This site on a DUF6924 domain-containing protein from Nocardia posed a mixed chemical problem: a helix with hydrophobic side chains right beside aspartates, next to a loop and strand offering backbone hydrogen bonds among arginines. A nanobody had to cover the nonpolar surface without leaving buried polar groups unpaired. All structures and binding effects described here were predicted from modelled interfaces, and none was measured.

Target sequence: MLDTVYDDTPLIRTDYSDPARWDMMRRVVTTPNEDECAAYVEFIEDRAYRNLTFDRVLDLVPANFRHRMLIVADAITMNSAELPLLCVDLETDTYGRALRVIAAELHSIENNISIVNMYFSEFIDAADGDEIFRGF

Starting nanobody: EVQLLESGGGEVQPGGSLRLSCAASGFTISDNIMSWYRQAPGKQREWVSVITESGGTNYAESVKGRFTISRDNAKNTLYLQMSSLRAEDTAVYYCAKYEINPLRTDLYWGQGTLVTVKP

A model of the two together, with the target as the first chain:
Amino acid sequence: MLDTVYDDTPLIRTDYSDPARWDMMRRVVTTPNEDECAAYVEFIEDRAYRNLTFDRVLDLVPANFRHRMLIVADAITMNSAELPLLCVDLETDTYGRALRVIAAELHSIENNISIVNMYFSEFIDAADGDEIFRGF
Amino acid sequence: EVQLLESGGGEVQPGGSLRLSCAASGFTISDNIMSWYRQAPGKQREWVSVITESGGTNYAESVKGRFTISRDNAKNTLYLQMSSLRAEDTAVYYCAKYEINPLRTDLYWGQGTLVTVKP
Repeated sequence: MLDTVYDDTPLIRTDYSDPARWDMMRRVVTTPNEDECAAYVEFIEDRAYRNLTFDRVLDLVPANFRHRMLIVADAITMNSAELPLLCVDLETDTYGRALRVIAAELHSIENNISIVNMYFSEFIDAADGDEIFRGF
Repeated sequence: EVQLLESGGGEVQPGGSLRLSCAASGFTISDNIMSWYRQAPGKQREWVSVITESGGTNYAESVKGRFTISRDNAKNTLYLQMSSLRAEDTAVYYCAKYEINPLRTDLYWGQGTLVTVKP
């Protein structure tokens, strides 16, 4: 079970097979881009979360959870060049919808959802034809 | 073919109770993540409650303690027990099934059932 609140948007590690790829993903996510934007995330590394399915990820969300989104770094993230993270919507309009977002663009969805500036559906609508969000 | 048919809506006095049902066909409810959503006139659709395959439940803050999600696997039916109903609970209530693939999740919606809480 997750805590009800973290300092920043929780990012859960569910694939532990490649420490170097994990470190690379963290670097990409936390490094400001040309516009000085970075995602504000709290990395959660608990081996009890290893290889969780989506159903089990939703089971981790406690009552009174304070965050509008949850981020998962899973095997697909680690095994893809663009490090596509699974972003899970916890807002009221599409609770439990999820979208792959490349690590370099995580700041876009994380910043805008955290400050209630955009709906999750706007990112879904802007995803590429392969259903991965790579920016607007 | 996946189908979801909501029923049990109607008019109720404030403080009253209703039980909504969602009969499912084309899939097994207990093998899926299921939710209730609602849409009040002039507002966006909002999540009410979820039940996961393992039976874990969660609720929107506005309904917590008043609504209970459940399922009957023998009848392949999802329920929402609503109590202590308020005017702001007036909405069309929708049953939803999650469609999960490696790149995204989506929702399949029923037709909805209207709940009206009268003064």

Numbering is sequential along each chain and follows no antibody scheme. Each trial was compared with the parent, the best design at that point.

## Trial 1: positions 33 and 54

For the binder in complex with the target, I33V/S54E was predicted to be strongly affinity-reducing. In the parent, Ile33 in CDR1 lay against target Phe54, Asp55 and Leu58, while Ser54 in CDR2 hydrogen-bonded to target Asp59. The variant could not be placed reliably. Valine shortens the hydrophobic contact and glutamate brings negative charge toward aspartates, so either could have been responsible.

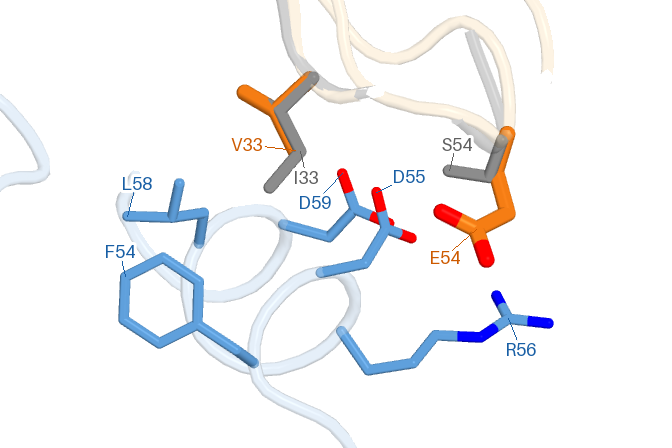
I33V/S54E laid onto the parent's pose, with old side chains gray, new ones orange and target residues, including Phe54, Asp55 and Asp59, blue. Throughout, dashed lines are the polar contacts of just the one model drawn; some don't hold up in repeat predictions, and the text doesn't count them.

## Trial 2: position 98

For Y98L, predicted binding was higher, and the variant became the parent. Binder Tyr98 in CDR3 had contacted target Tyr95 and Gly96, hydrogen-bonding to the former's backbone. Leucine gave up that bond but kept Gly96 and reached target Phe54. Elsewhere, binder Trp47 met target Glu91, and binder Asn58 gained a hydrogen bond to target Tyr95. These gains may have outweighed the loss.

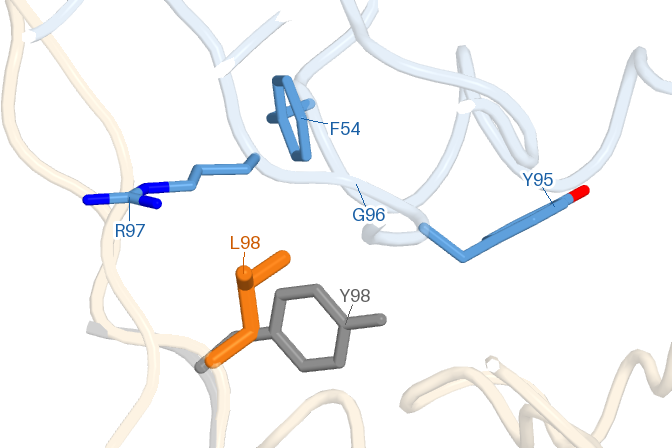
Y98L beside target Phe54, Tyr95 and Gly96.

## Trial 3: position 104

For the R104K variant, modelled binding deteriorated sharply. Binder Arg104 had rested against target Glu131, and with lysine no dependable binding arrangement emerged. Since both are positive, arginine's reach or flat guanidinium group may have mattered beyond its charge.

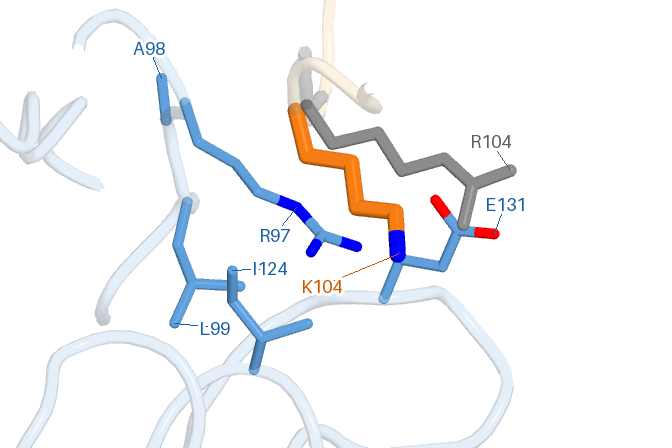
R104K near target Arg97, Ile124 and Glu131.

## Trial 4: position 105

T105V was an affinity-enhancing replacement in the modelled complex and was carried forward. Binder Thr105 had touched target Phe54 and Ala98, its hydroxyl bonding to the backbone of Gly96 and Ala98. Valine lost the hydroxyl bonds, kept the packing and a main-chain bond to Ala98, and added contact with target Arg97. A methyl plausibly suited the surface beside the phenylalanine better.

Elsewhere, binder Trp47 moved from target Glu91 to Thr92, gaining a main-chain bond. Binder Leu98 lost contact with target Phe54, and binder Asp106 lost its salt bridge to target Arg97.

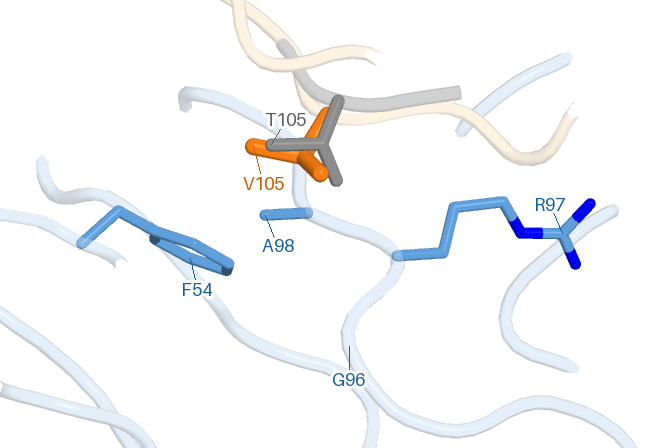
T105V beside target Phe54, Arg97 and Ala98.

## Trial 5: positions 58 and 105

For N58G/V105T, computed binding was much lower. Glycine removed the side chain through which binder Asn58 had bonded to the backbone of target Val61, while threonine returned a hydroxyl to the position facing target Phe54. No reliable complex resulted, and this trial could not separate the two effects.

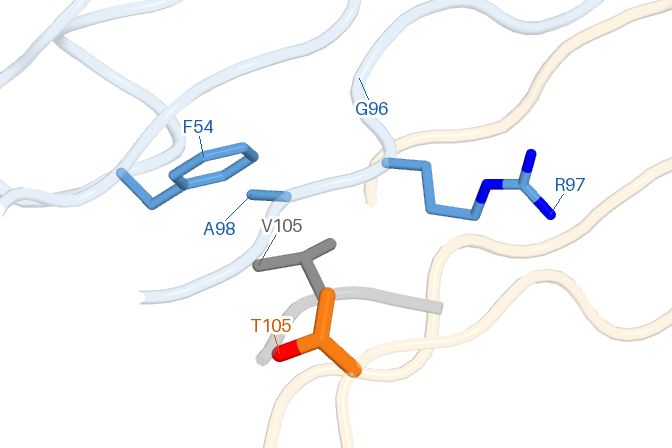
V105T laid onto the parent's pose near target Phe54 and Ala98.

## Trial 6: positions 98 and 106

For the L98R/D106Y variant, binding was predicted to deteriorate greatly. Binder Leu98 had sat against target Gly96, and binder Asp106 had only grazed target Arg97. The variant's placement was too uncertain to interpret, though a new positive charge near Arg97 or the added bulk could have interfered.

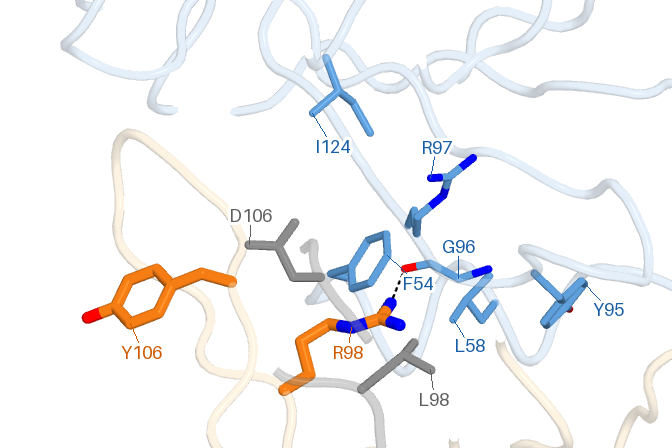
L98R/D106Y near target Tyr95, Gly96 and Arg97.

## Trial 7: position 53

In the computed complex, E53I was affinity-enhancing, and it joined the parent. Binder Glu53 had pressed a negative charge close to target Asp55. Isoleucine maintained the contact, and its backbone hydrogen-bonded to that aspartate. Relief of charge repulsion was the likely benefit.

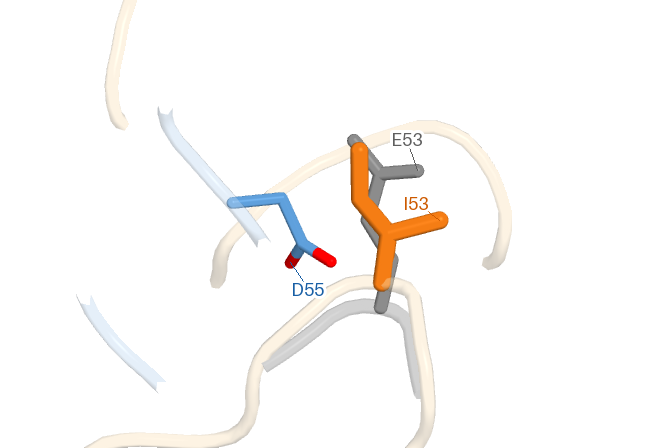
E53I beside target Asp55.

## Trial 8: positions 98 and 101

For L98Y/N101S, predicted binding was higher, and both replacements were kept. Where leucine had touched only target Gly96, binder Tyr98 also recovered its packing and hydrogen bond with target Tyr95. Binder residue 101 made no lasting contact as either asparagine or serine. The apparent reversal of trial 2 could reflect the intervening replacements or an indirect effect of serine on the loop, so neither replacement could take sole credit.

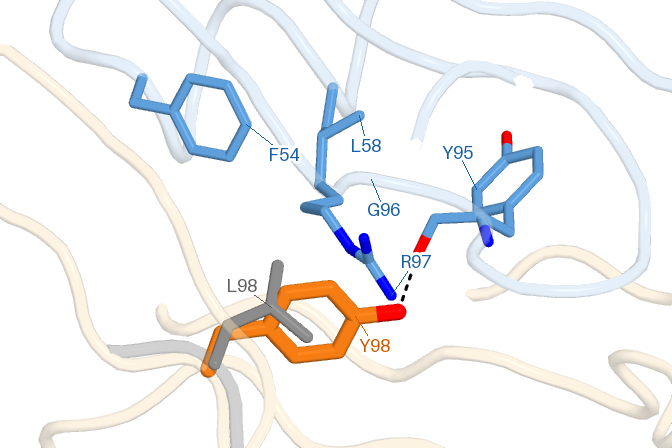
L98Y beside target Tyr95 and Gly96.

## Trial 9: position 33

For the I33R variant, modelled binding deteriorated severely. Arginine formed salt bridges with target Asp55 and Asp59 and still touched Leu58, but lost isoleucine's contact with Phe54. Despite some gains elsewhere, binder Tyr37 and Trp47 also lost packing against the target loop carrying Thr92, Thr94 and Tyr95. The new charge pairs apparently could not repay the disturbed hydrophobic fit.

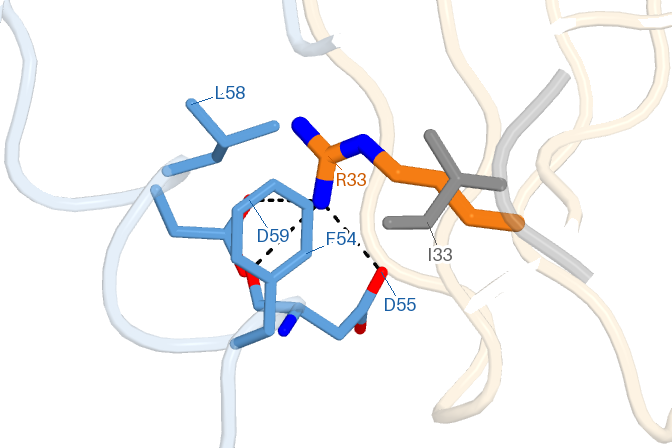
I33R among target Phe54, Asp55, Leu58 and Asp59.

## Trial 10: position 107

L107I was predicted to enhance affinity for the target and was retained. Binder residue 107 lay against target Thr94 both before and after, so the contacts did not explain the gain.

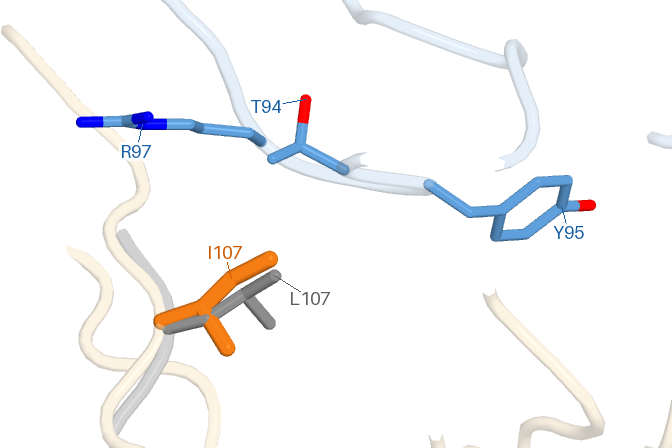
L107I near target Thr94, Tyr95 and Arg97.

## Trial 11: position 98

For Y98M, expected binding was lower, and the parent kept tyrosine. Methionine held on to target Gly96 and reached Leu58, but surrendered both the packing and the hydrogen bond with Tyr95. A flexible nonpolar chain seemed an incomplete substitute in this parent.

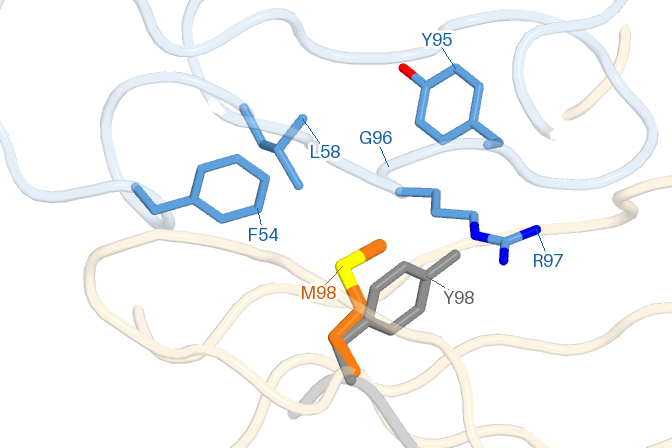
Y98M beside target Leu58, Tyr95 and Gly96.

## Trial 12: position 54

For the S54Y variant, computed binding fell steeply. Binder Ser54 had bonded to target Asp55 through its backbone and to Asp59 through its hydroxyl. Tyrosine lost both bonds and lay against target Asp55 and Arg56. Other contacts appeared, but binder Ile100 left target Phe54. The ring probably carried its hydroxyl too far out to replace serine's.

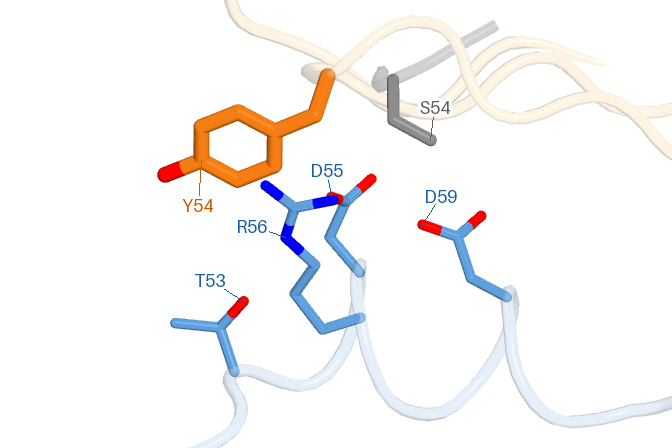
S54Y near target Asp55, Arg56 and Asp59.

## Trial 13: position 102

P102E was roughly affinity-neutral in the modelled complex and was not adopted. Glutamate preserved the bond from the binder's backbone to target Arg100, an interaction that evidently did not require proline. Added contact with target Ile76 brought no clear benefit.

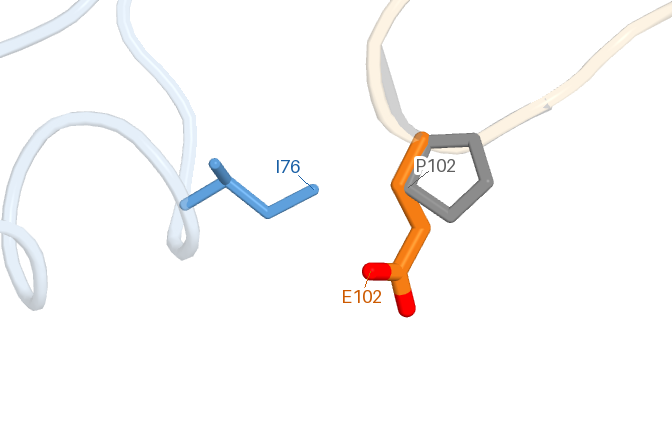
P102E beside target Ile76.

## Trial 14: position 53

For I53N, predicted binding was about steady, and isoleucine stayed. Asparagine still touched target Asp55, although the backbones of binder residues 53 and 54 no longer bonded to it. With polar and nonpolar neutral residues performing alike, the gain in trial 7 more likely came from removing charge than from adding hydrophobicity.

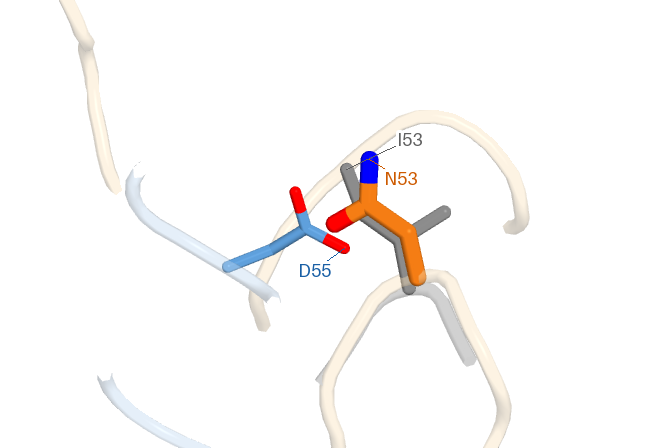
I53N beside target Asp55.

## Trial 15: positions 52 and 54

For the T52A/S54T variant, binding was expected to deteriorate greatly. Binder Thr52 and Ser54 had each hydrogen-bonded to target Asp59, whereas their replacements merely brushed the helix. Alanine has no hydroxyl, and threonine's extra methyl may have misaligned the one at position 54. Neither replacement was tested alone.

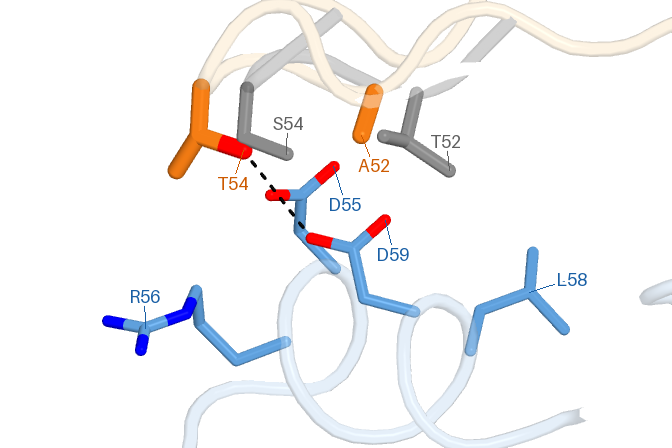
T52A/S54T near target Asp55, Arg56 and Asp59.

## Trial 16: position 105

On its own, V105T was strongly affinity-reducing in the predicted complex. Threonine retained valine's packing against target Phe54 and Ala98 and the main-chain bond, and also touched Arg97, so lost contacts were no explanation. Together with trial 4, the result suggested a cost for shielding a hydroxyl from water against this nonpolar surface.

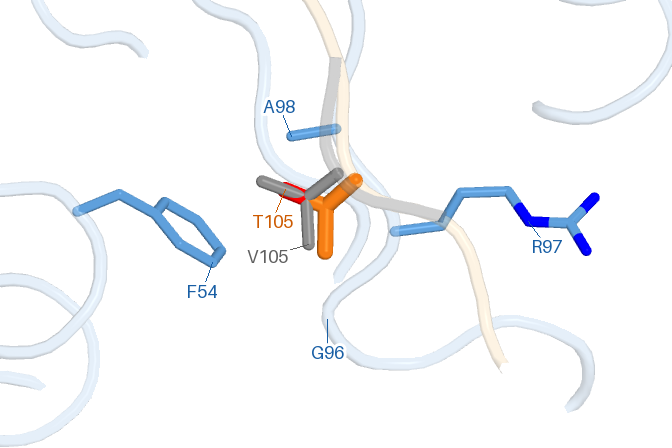
V105T beside target Phe54, Arg97 and Ala98.

## Trial 17: position 54

For S54M, modelled binding was far lower. Methionine kept the backbone bond to target Asp55 and touched Arg56, but lost serine's bond to Asp59. Tyrosine had lost it too, pointing to that bond as serine's likely contribution.

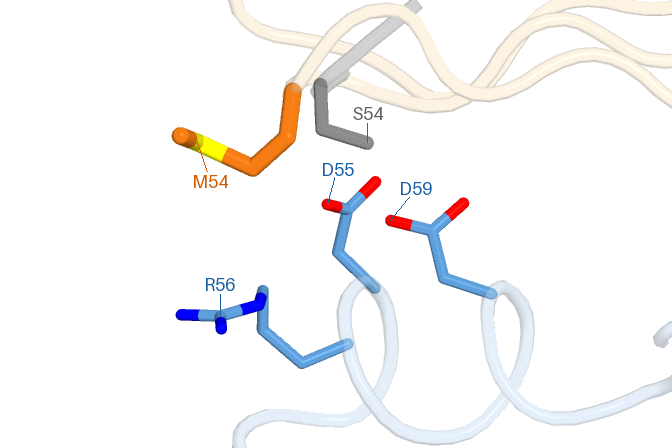
S54M near target Asp55, Arg56 and Asp59.

## Trial 18: position 98

For the Y98F variant, predicted binding deteriorated sharply. Without the hydroxyl, the ring lost its bond and packing with target Tyr95 and settled against Phe54, Leu58 and Gly96. Binder Ser54 also lost its backbone bond to target Asp55, and binder Ile107 left target Thr94. The hydroxyl probably positioned the ring, although leucine's earlier gain showed that the bond was not essential in every setting.

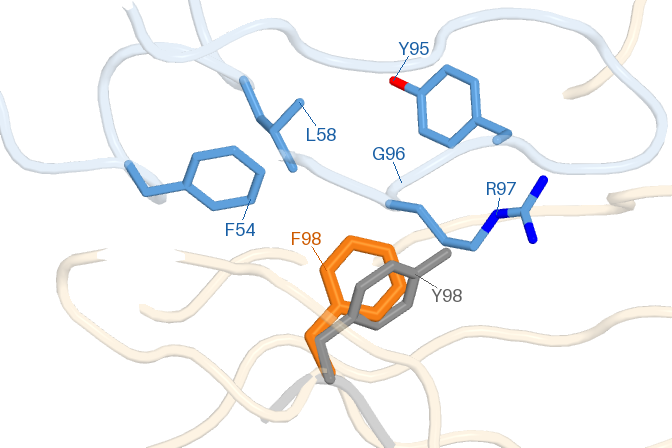
Y98F among target Phe54, Leu58, Tyr95 and Gly96.

## The resulting design and the site's preferences

The best design was the parent established in trial 10. It carried E53I/N101S/T105V/L107I, with position 98 back at tyrosine, and was predicted to bind far better than the start through a confidently modelled interface.

Final sequence: EVQLLESGGGEVQPGGSLRLSCAASGFTISDNIMSWYRQAPGKQREWVSVITISGGTNYAESVKGRFTISRDNAKNTLYLQMSSLRAEDTAVYYCAKYEISPLRVDIYWGQGTLVTVKP

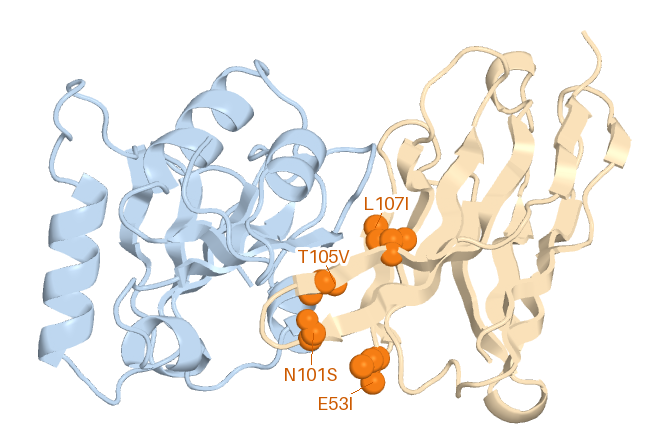
The final complex, with the target pale blue, the binder pale orange and side chains that differ from the start as orange spheres.

Against the target helix, the predictions favored nonpolar cover for Phe54, supplied by binder Ile33, Ile100 and Val105. Beside that patch, they favored the small hydroxyl side chains of binder Thr52 and Ser54 for target Asp59, and an uncharged residue at binder position 53 facing target Asp55.

Along the loop and strand, the favored design paired the main chains of binder Trp47, Leu103 and Val105 with target Thr92, Arg100 and Ala98, respectively, while binder Tyr37 and Tyr98 bonded to the backbone of target Tyr95. On the binder, tyrosine was preferred to methionine or phenylalanine at 98, arginine to lysine at 104, and isoleucine to leucine at 107, while 102 tolerated glutamate. The predictions argued against arginine at 33, negative charge at 53, bulk at 54 and a hydroxyl at 105, even where these offered extra contacts.